Researcher: The target is a DUF2507 domain-containing protein from Salibacterium, possibly just one domain of it. The binder is an antibody Fv, numbered sequentially along each chain.

Target: MNDFNYSLLRETLLPALLGTDEPDILYWGGRRIAREYKKETIEEMQVFFREAGWGDLALTSEKRKEMEFEMPLAREEKHLDRHLEAGFLAEQMEHLKNTSAETMVTEKRKRVLFHVYWD

Starting antibody: VH: DVQLVESGGGLVQPGGSRKLSCAASGFIFLIMSMHWVRQAPEMGLEWVAYISDDGERKYYGDTVKGRFTISRDNPKNTLFLQMTSLRSEDTAMYYCARDVPGTSSRVYFFGYWGQGTSVTVSS VL: NIMLTQSPSSLAVSAGERVTMSCKSTQSLQFGSLPIYTLAWYQQKPGQSPKLLIYWASTRHSGVPDRFTGSGSGTDFTLTINSVQPEDLAVYYCHQGSRPATFGGGTKLEIK

The two are predicted to dock like this:
């Protein structure tokens, strides 16, 4: 039931409503969600991803001005735009680093990579 | 269709002030960062200013910092550039521009441009 | 600031010919540690505003014909028009998109 409710909204309704603007609107929305649900640690962000039903977020690389996160995709056949998660990560990183940040998304067959960069 | 229409240009004396407007339509203005870019015969194309979707972040090119202020009115779908202490080297065609998808405060690719409004600063 | 040098400053070719033009930057345009570059190409036809052709060095913007191809890496970038059409008469500008963004001086393309 919870999986269907999430899927109905995220996989069917939002793409239909947002059309070709979906990536931009989701990225903007992710930033707004992060402002409402500020997180102070990477572990808290990972917990939020699970609670929100987004997936299991793992930090795979950390450098002075960038991080890479990985998230396995459970439903490879049903493509889901991941700019919502990307926007959330960007805004949380701006909060944690107190500077401008952006996230780029790279989709793989069974996982998605989030490349977060800040000033 | 994305449309950006600039207005408010014209002739102005050195040291003067001028406020440019850009009316936006055909996209969801309030979720997009916006820019001003200018083009002068001798200086070519120059990025002037950036404003984030909510107006909380603003960045300026070095040549205009301290003299120009970018702002936006999201309910009215309008972008502004307030120019003060104008100099002859500010003479240019001024364009408002929108980024390609994927809003960024660090990397700018100007996917959509208005037709421009001309500002001439004559001595 | 990152300076961009375009060459040639102008050229004239016959319709149907292949055209290449160069953009060189004073610093690498690599974004972070990824093999992507903050380089774009714009077309400006007489009396018109600039139009985005290519961004991220090689990605065509929506509606741009596939005869336009961007390539290059690091500090050296090329715009190629495989079969020039009469409507391609324009000035072509390269641009680097990292703040503060900067533009090249342009390459004027004429059709004979």
């Amino acid at each position: 039931m919870n999986d269907f409710n999430y899927s109905l909204l995220r996989e069917t309704l939002l793409p239909a409503l947002l059309g070709t603007d979906e990536p931009d609107i989701l990225y903007w929305g992710g930033r707004r969600i992060a402002r409402e649900y500020k997180k102070e640690t990477i572990e808290e962000m990972q917990v939020f991803f699970r609670e929100a039903g987004w997936g299991d977020l793992a930090l795979t690389s950390e450098k002075r001005k960038e991080m890479e996160f990985e998230m396995p995709l459970a439903r490879e056949e049903k493509h889901l735009d991941r700019h919502l998660e990307a926007g959330f990560l960007a805004e949380q990183m701006e909060h944690l680093k107190n500077t401008s940040a952006e996230t780029m998304v790279t989709e793989k067959r069974k996982r998605v990579l989030f490349h977060v960069y800040w000033d | 269709d994305v449309q950006l229409v600039e207005s408010g240009g014209g002739l102005v004396q050195p040291g003067g002030s001028r406020k440019l407007s850009c009316a936006a339509s055909g996209f969801i203005f309030l979720i997009m960062s916006m820019h001003w870019v200018r083009q002068a015969p001798e200086m070519g194309l120059e990025w002037v200013a950036y404003i984030s979707d909510d107006g909380e972040r603003k960045y300026y090119g070095d040549t205009v910092k301290g003299r120009f202020t970018i702002s936006r009115d999201n309910p009215k779908n309008t972008l502004f550039l307030q120019m003060t202490s104008l100099r002859s080297e500010d003479t240019a065609m001024y364009y408002c521009a929108r980024d390609v998808p994927g809003t960024s405060s660090r990397v700018y690719f100007f996917g959509y441009w208005g037709q421009g409004t001309s500002v001439t600063v004559s001595s | 600031n990152i300076m961009l040098t375009q060459s040639p400053s102008s050229l004239a070719v016959s319709a149907g010919e292949r055209v290449t033009m160069s953009c060189k930057s004073t610093q690498s345009l690599q974004f972070g540690s990824l093999p992507i570059y903050t380089l774009a190409w714009y077309q400006q036809k007489p009396g018109q505003s600039p139009k985005l052709l290519i961004y991220w060095a090689s990605t065509r913007h929506s509606g741009v014909p596939d005869r336009f191809t961007g390539s290059g890496s690091g500090t050296d970038f090329t715009l190629t028009i495989n079969s020039v059409q009469p409507e391609d008469l324009a000035v072509y500008y390269c641009h680097q998109g990292s703040r503060p963004a900067t533009f090249g001086g342009g390459t004027k393309l004429e059709i004979k």

What is the site like?

Modeller: It spans a helical face around D24, I25 and W28, and strands carrying E102, M104 and Y117. Residues marked heavy or light are the antibody's; the rest are the target's. All structures and effects on binding here are computed estimates, not measurements. Each step is compared with the parent, the best design so far.

Researcher: What does heavy R57→T do? This CDR-H2 arginine forms a salt bridge with E94 but lies near the positive R31.

Modeller: Predicted affinity falls, so the parent stays. The variant has no reliable placement on the target, leaving the cause uncertain.

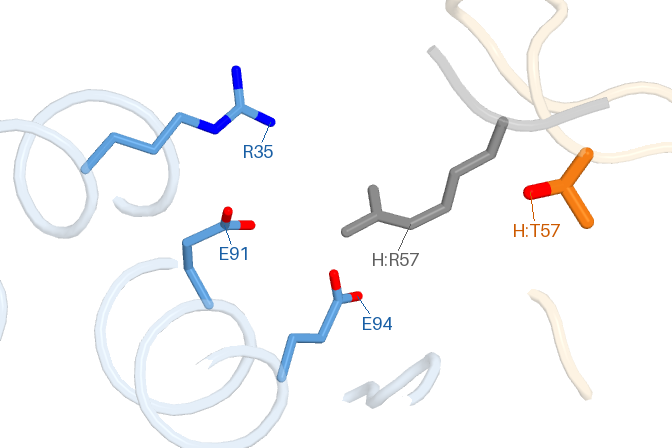
Heavy R57→T near R35, E91 and E94, with the old side chain gray, the new orange and target residues blue. Dashes in these pictures mark polar contacts in a single prediction; the text goes by what most predictions agree on, which may be fewer bonds.

Researcher: And heavy M32→K, in CDR-H1, where methionine rests against D24?

Modeller: It is predicted to be tolerated, without gain, and is not kept. Lysine adds a salt bridge to D24, perhaps offset by the cost of shedding water.

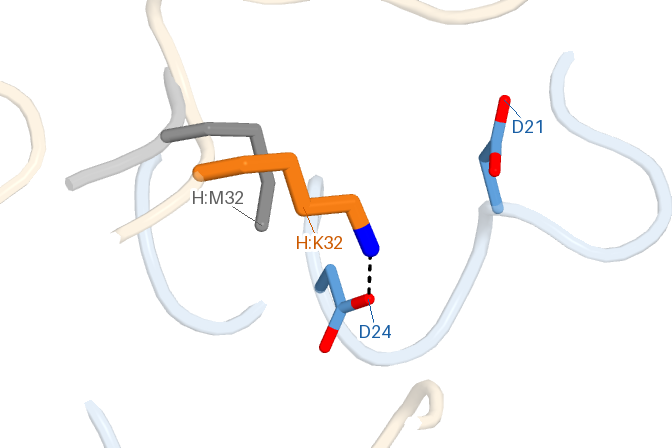
Heavy M32→K beside D21 and D24.

Researcher: In CDR-H3, heavy S105 hydrogen-bonds to S100 and, through its backbone, to E102. What about heavy S105→G?

Modeller: The modelled interaction gets stronger, making this the parent. Glycine only brushes E102, but heavy R106 trades its D119 salt bridge for contacts with Y27, M104 and Y117, while light S33 releases E66. Glycine's flexibility probably lets the loop resettle.

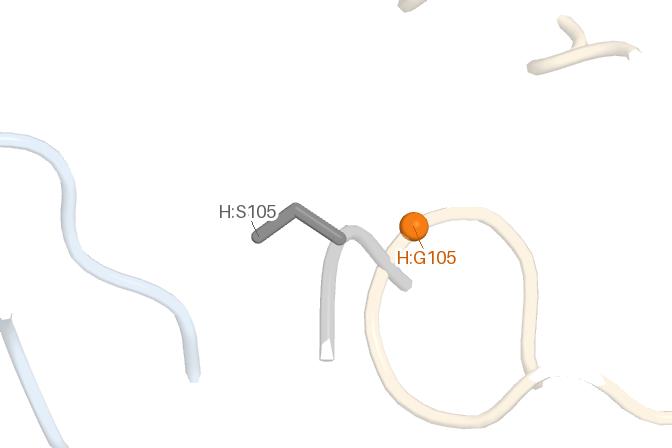
Heavy S105→G, with the old binder overlaid on the new pose and no target residue near enough to draw.

Researcher: Heavy R57 now pairs with E94 and leans on S100. How does heavy R57→V fare?

Modeller: Predicted affinity holds level, and the parent stays. Valine merely grazes S100, so the salt bridge seems dispensable here. The contacts don't explain why threonine differed, though its parent was different too.

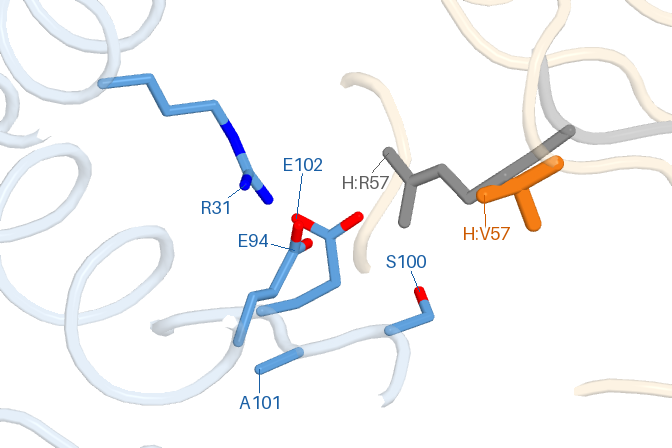
Heavy R57→V near R31, E94, S100, A101 and E102.

Researcher: Take heavy M32→Y with light G32→L. The methionine lies against D24; the CDR-L1 glycine hardly reaches E66 and H115.

Modeller: The pair is predicted to be advantageous and is carried forward. Tyrosine hydrogen-bonds to D21 and D24, leucine covers E66, H115 and Y117, and heavy R106 leaves M104 and pairs with D24. Either swap could help by filling space; this step cannot separate them.

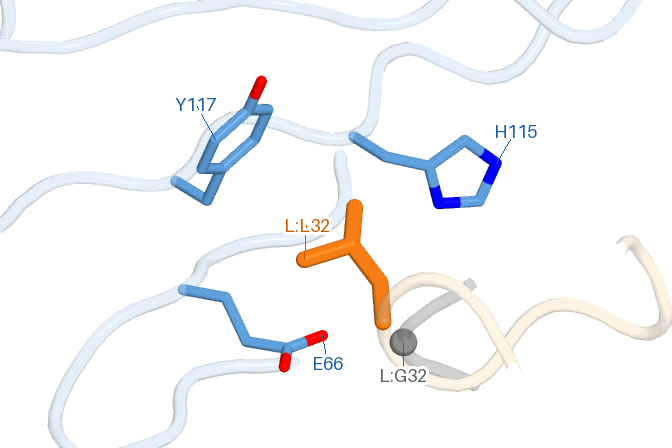
Light G32→L beside E66, H115 and Y117.

Researcher: What about heavy D53→Q? This CDR-H2 aspartate hydrogen-bonds to W28 and forms a salt bridge with R32.

Modeller: Predicted affinity falls sharply, so aspartate stays. Glutamine finds no lasting contact, and heavy R106 shifts from D24, Y27 and Y117 to D119. A short, negative side chain probably suits this spot beside R32.

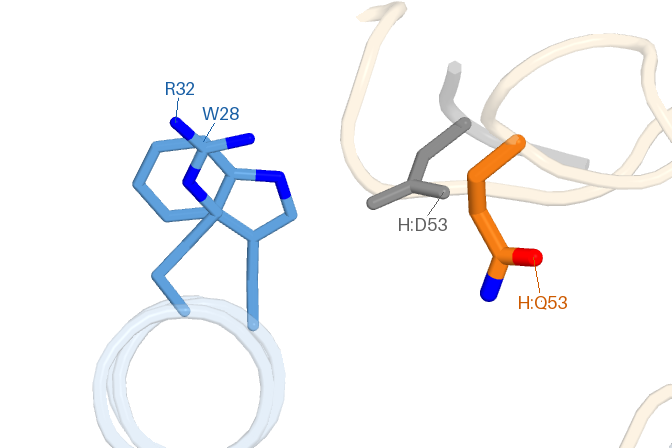
Heavy D53→Q near W28 and R32.

Researcher: And heavy Y32→N, replacing the tyrosine bonded to D21 and D24?

Modeller: The modelled interaction is about unchanged, and tyrosine remains. Asparagine scarcely meets D24, suggesting those hydrogen bonds add little.

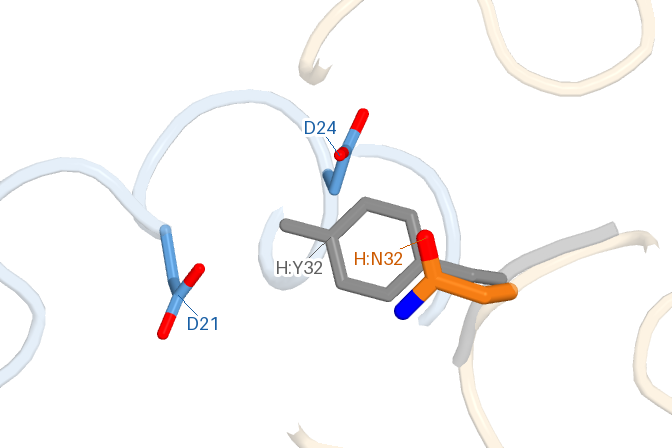
Heavy Y32→N beside D21 and D24.

Researcher: Consider heavy D54→E with heavy G105→Y. The CDR-H2 aspartate pairs with R35; the glycine just skims E102.

Modeller: Together they are predicted to be damaging, and both are dropped. Glutamate reaches R32 and R35, and tyrosine lies along S100 to E102 and bonds to D119. Heavy R106, however, loses D24, Y27 and E102, moving toward D119. Bulk may displace the loop, but neither swap is isolated.

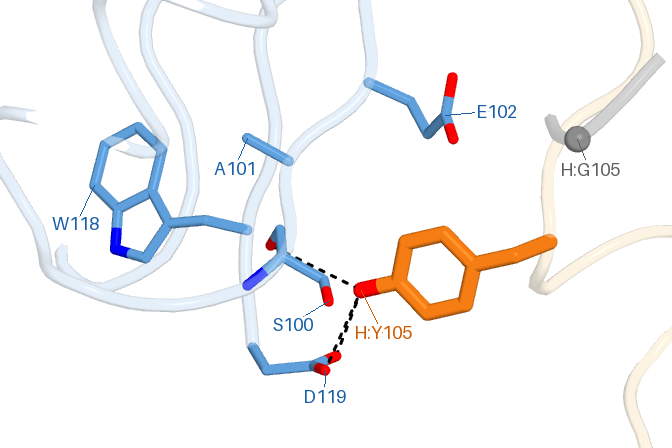
Heavy G105→Y among S100, A101, E102, W118 and D119.

Researcher: Light F31, in CDR-L1, sits against M104 and Y117. What happens with light F31→D?

Modeller: The modelled interaction gets much weaker, with no dependable pose, and the swap is discarded. A small, charged group is presumably a poor substitute for a ring on this hydrophobic patch.

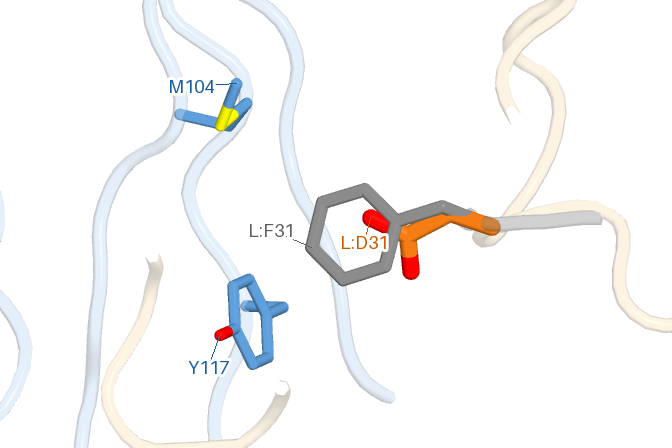
Light F31→D near M104 and Y117, with the variant overlaid on the parent's pose.

Researcher: What of heavy Y32→L, again replacing the partner of D21 and D24?

Modeller: It is predicted to be tolerated, leaving the parent in place. Leucine touches D24 without hydrogen bonds, and heavy R106 loses its D24 salt bridge. Since tyrosine seems replaceable, light L32 may explain the earlier paired gain.

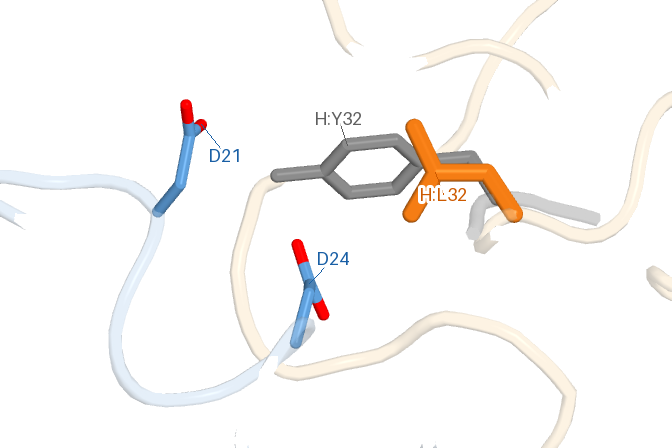
Heavy Y32→L beside D21 and D24.

Researcher: How about heavy Y59→N with heavy G105→R? The CDR-H2 tyrosine hydrogen-bonds to S100, and the glycine brushes E102.

Modeller: Predicted affinity falls, and neither is kept. Asparagine makes no stable contact, while the new arginine meets E102 but also the like-charged R31. Heavy R106 again drifts toward D119. The lost bond, repulsion or crowding could each be responsible.

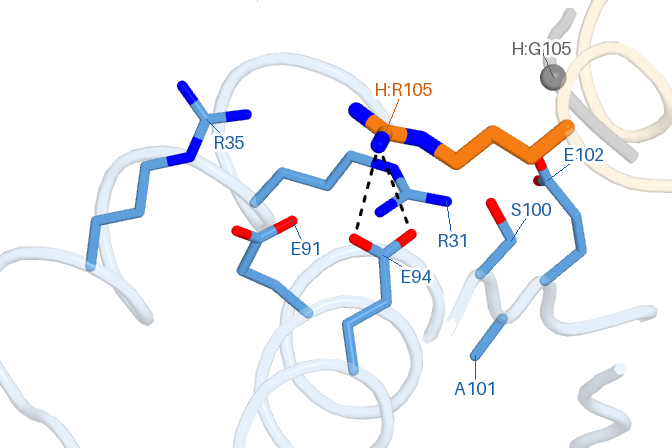
Heavy G105→R near R31, R35, E91, E94 and S100 to E102, with the old binder overlaid on the new pose.

Researcher: Heavy I31, in CDR-H1, nestles against D24, I25 and W28. What does heavy I31→V do?

Modeller: The modelled interaction gets stronger, giving a new parent. Valine keeps those partners, and heavy I28 and heavy Y32 settle against D21. Heavy D53 loses its bond to W28, and heavy R106 its bridge to D24. The smaller side chain may let CDR-H1 sit closer.

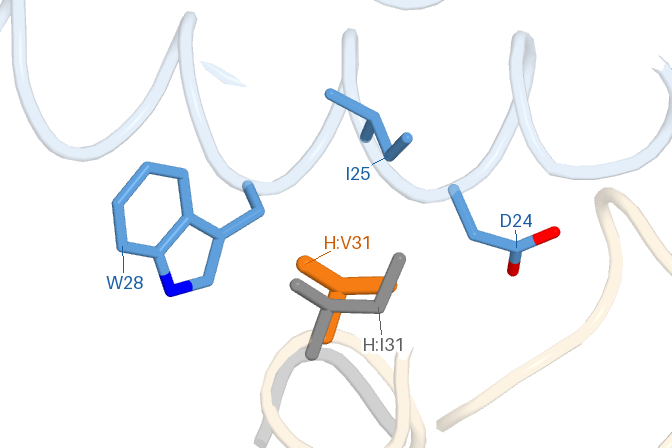
Heavy I31→V against D24, I25 and W28.

Researcher: And heavy S104→P, where the CDR-H3 serine only grazes D24?

Modeller: This is predicted to be advantageous and joins the parent. Proline rests on M104, the heavy G105 backbone bonds to Y117, and heavy R106 leaves Y27 to lie against Y117 and W118. Heavy Y32 loses its D24 hydrogen bond. Proline plausibly holds the loop in a shape suited to the strands.

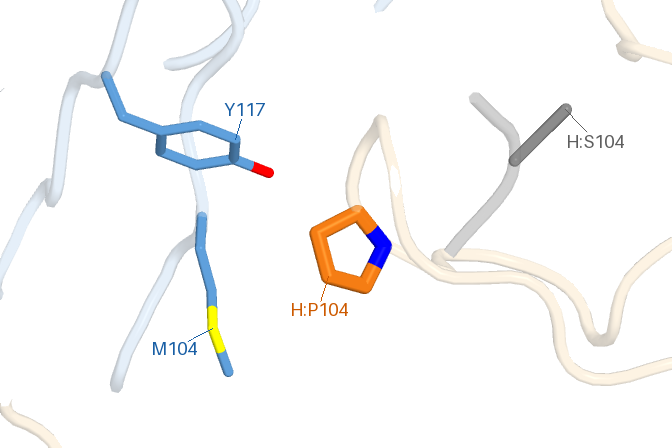
Heavy S104→P near M104 and Y117, with the old binder overlaid on the new pose.

Researcher: In the same loop, heavy P101 lightly touches T20, P23 and D24. What about heavy P101→M?

Modeller: Predicted affinity falls, so proline stays. Methionine contacts P23, and heavy Y32 regains its D24 bond. Those gains don't explain the outcome; lost loop rigidity might.

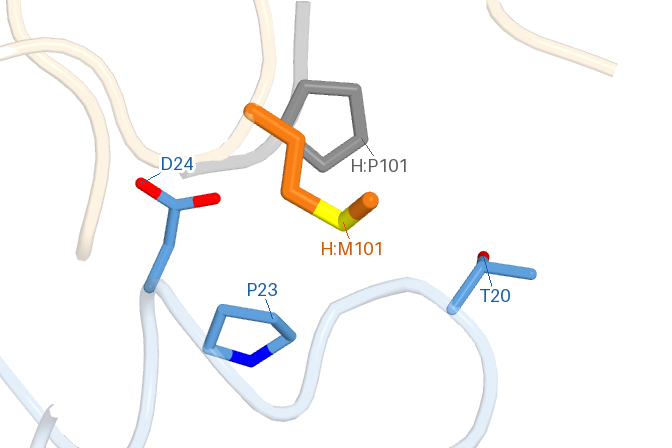
Heavy P101→M near T20, P23 and D24.

Researcher: How does light F31→V compare with the ring on M104 and Y117?

Modeller: It is predicted to be severely damaging and is dropped. Valine reaches only M104, heavy G105 switches from Y117 to E102, and light S33 loses a bond to K63. Being hydrophobic is apparently insufficient without the ring's reach.

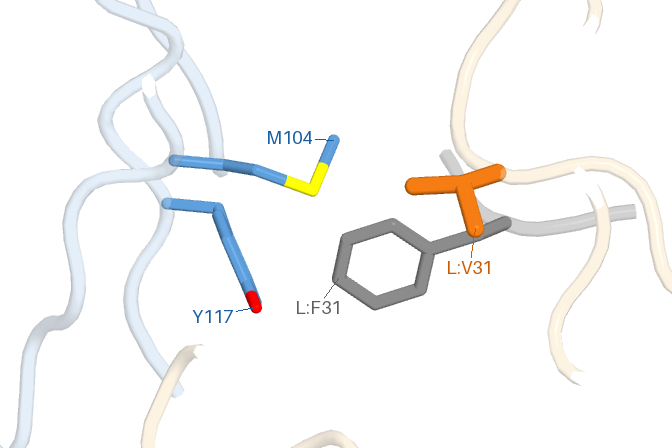
Light F31→V beside M104 and Y117.

Researcher: Heavy Y32 now bonds to D21 and lies against both it and D24. What does heavy Y32→R bring?

Modeller: The modelled interaction gets far weaker, so tyrosine stays. Arginine forms salt bridges with both aspartates, but heavy I28 loses packing on D21, heavy V31 on D24 and heavy R106 on W118. Lysine was tolerated in an earlier parent, so arginine's shape may disturb its neighbours more than its charge does.

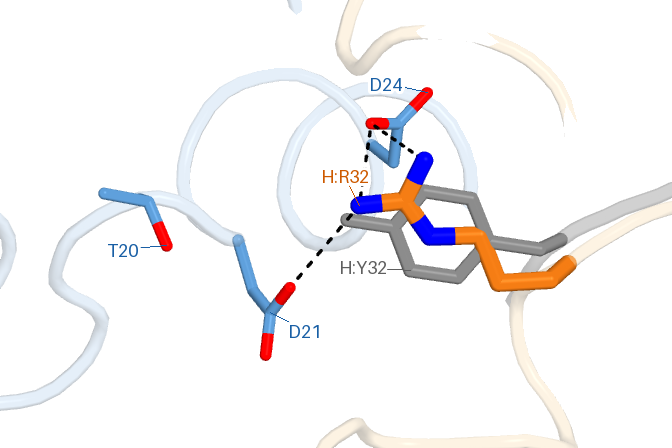
Heavy Y32→R near T20, D21 and D24.

Researcher: And heavy G105→S, where the glycine backbone bonds to Y117?

Modeller: Predicted affinity falls, and glycine is retained. Serine bonds to E102 instead, heavy R106 loses W118, and light I36 loses M104. Even a small side chain seems to redirect the loop.

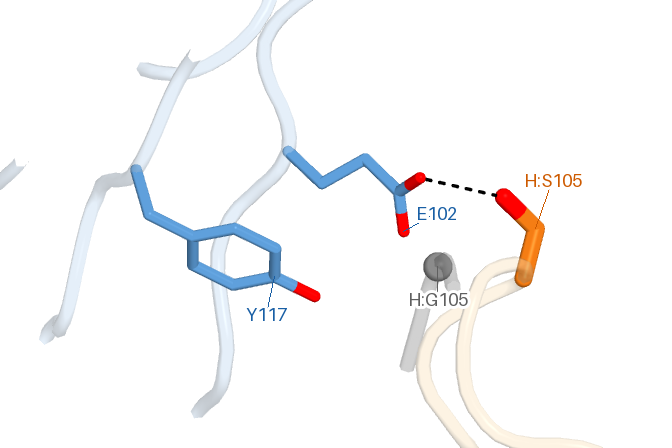
Heavy G105→S near E102 and Y117.

Researcher: Which design comes out best overall?

Modeller: The one combining heavy I31→V, heavy M32→Y, heavy S104→P, heavy S105→G and light G32→L. Its interface is confidently modelled, and its predicted affinity is far above the start's.

Final antibody: VH: DVQLVESGGGLVQPGGSRKLSCAASGFIFLVYSMHWVRQAPEMGLEWVAYISDDGERKYYGDTVKGRFTISRDNPKNTLFLQMTSLRSEDTAMYYCARDVPGTPGRVYFFGYWGQGTSVTVSS VL: NIMLTQSPSSLAVSAGERVTMSCKSTQSLQFLSLPIYTLAWYQQKPGQSPKLLIYWASTRHSGVPDRFTGSGSGTDFTLTINSVQPEDLAVYYCHQGSRPATFGGGTKLEIK

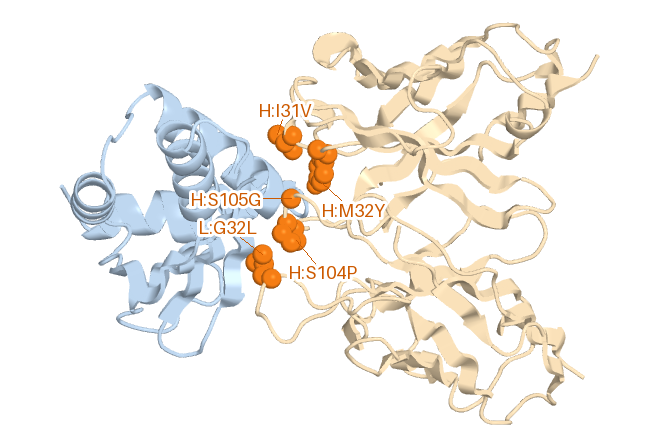
The final complex, with the target pale blue, the binder pale orange and changed side chains as orange spheres.

Researcher: What does this target want from a binder?

Modeller: The predictions favor close fit on two patches. On the strands, M104 and Y117 suit the aromatic light F31, supported by light L32 and heavy P104, with heavy R106 reaching W118 and D119. CDR-H3 does best with proline at heavy 101 and 104 and glycine at heavy 105.

On the helical face, they favor compact, hydrophobic heavy V31 against D24, I25 and W28, and aspartate over glutamine at heavy 53. Heavy 32 accepts varied side chains, and heavy 57 can tolerate valine.

They argue against small or charged replacements for light F31, side chains at heavy 105, and arginine at heavy 32. Added salt bridges alone do not reliably raise predicted affinity.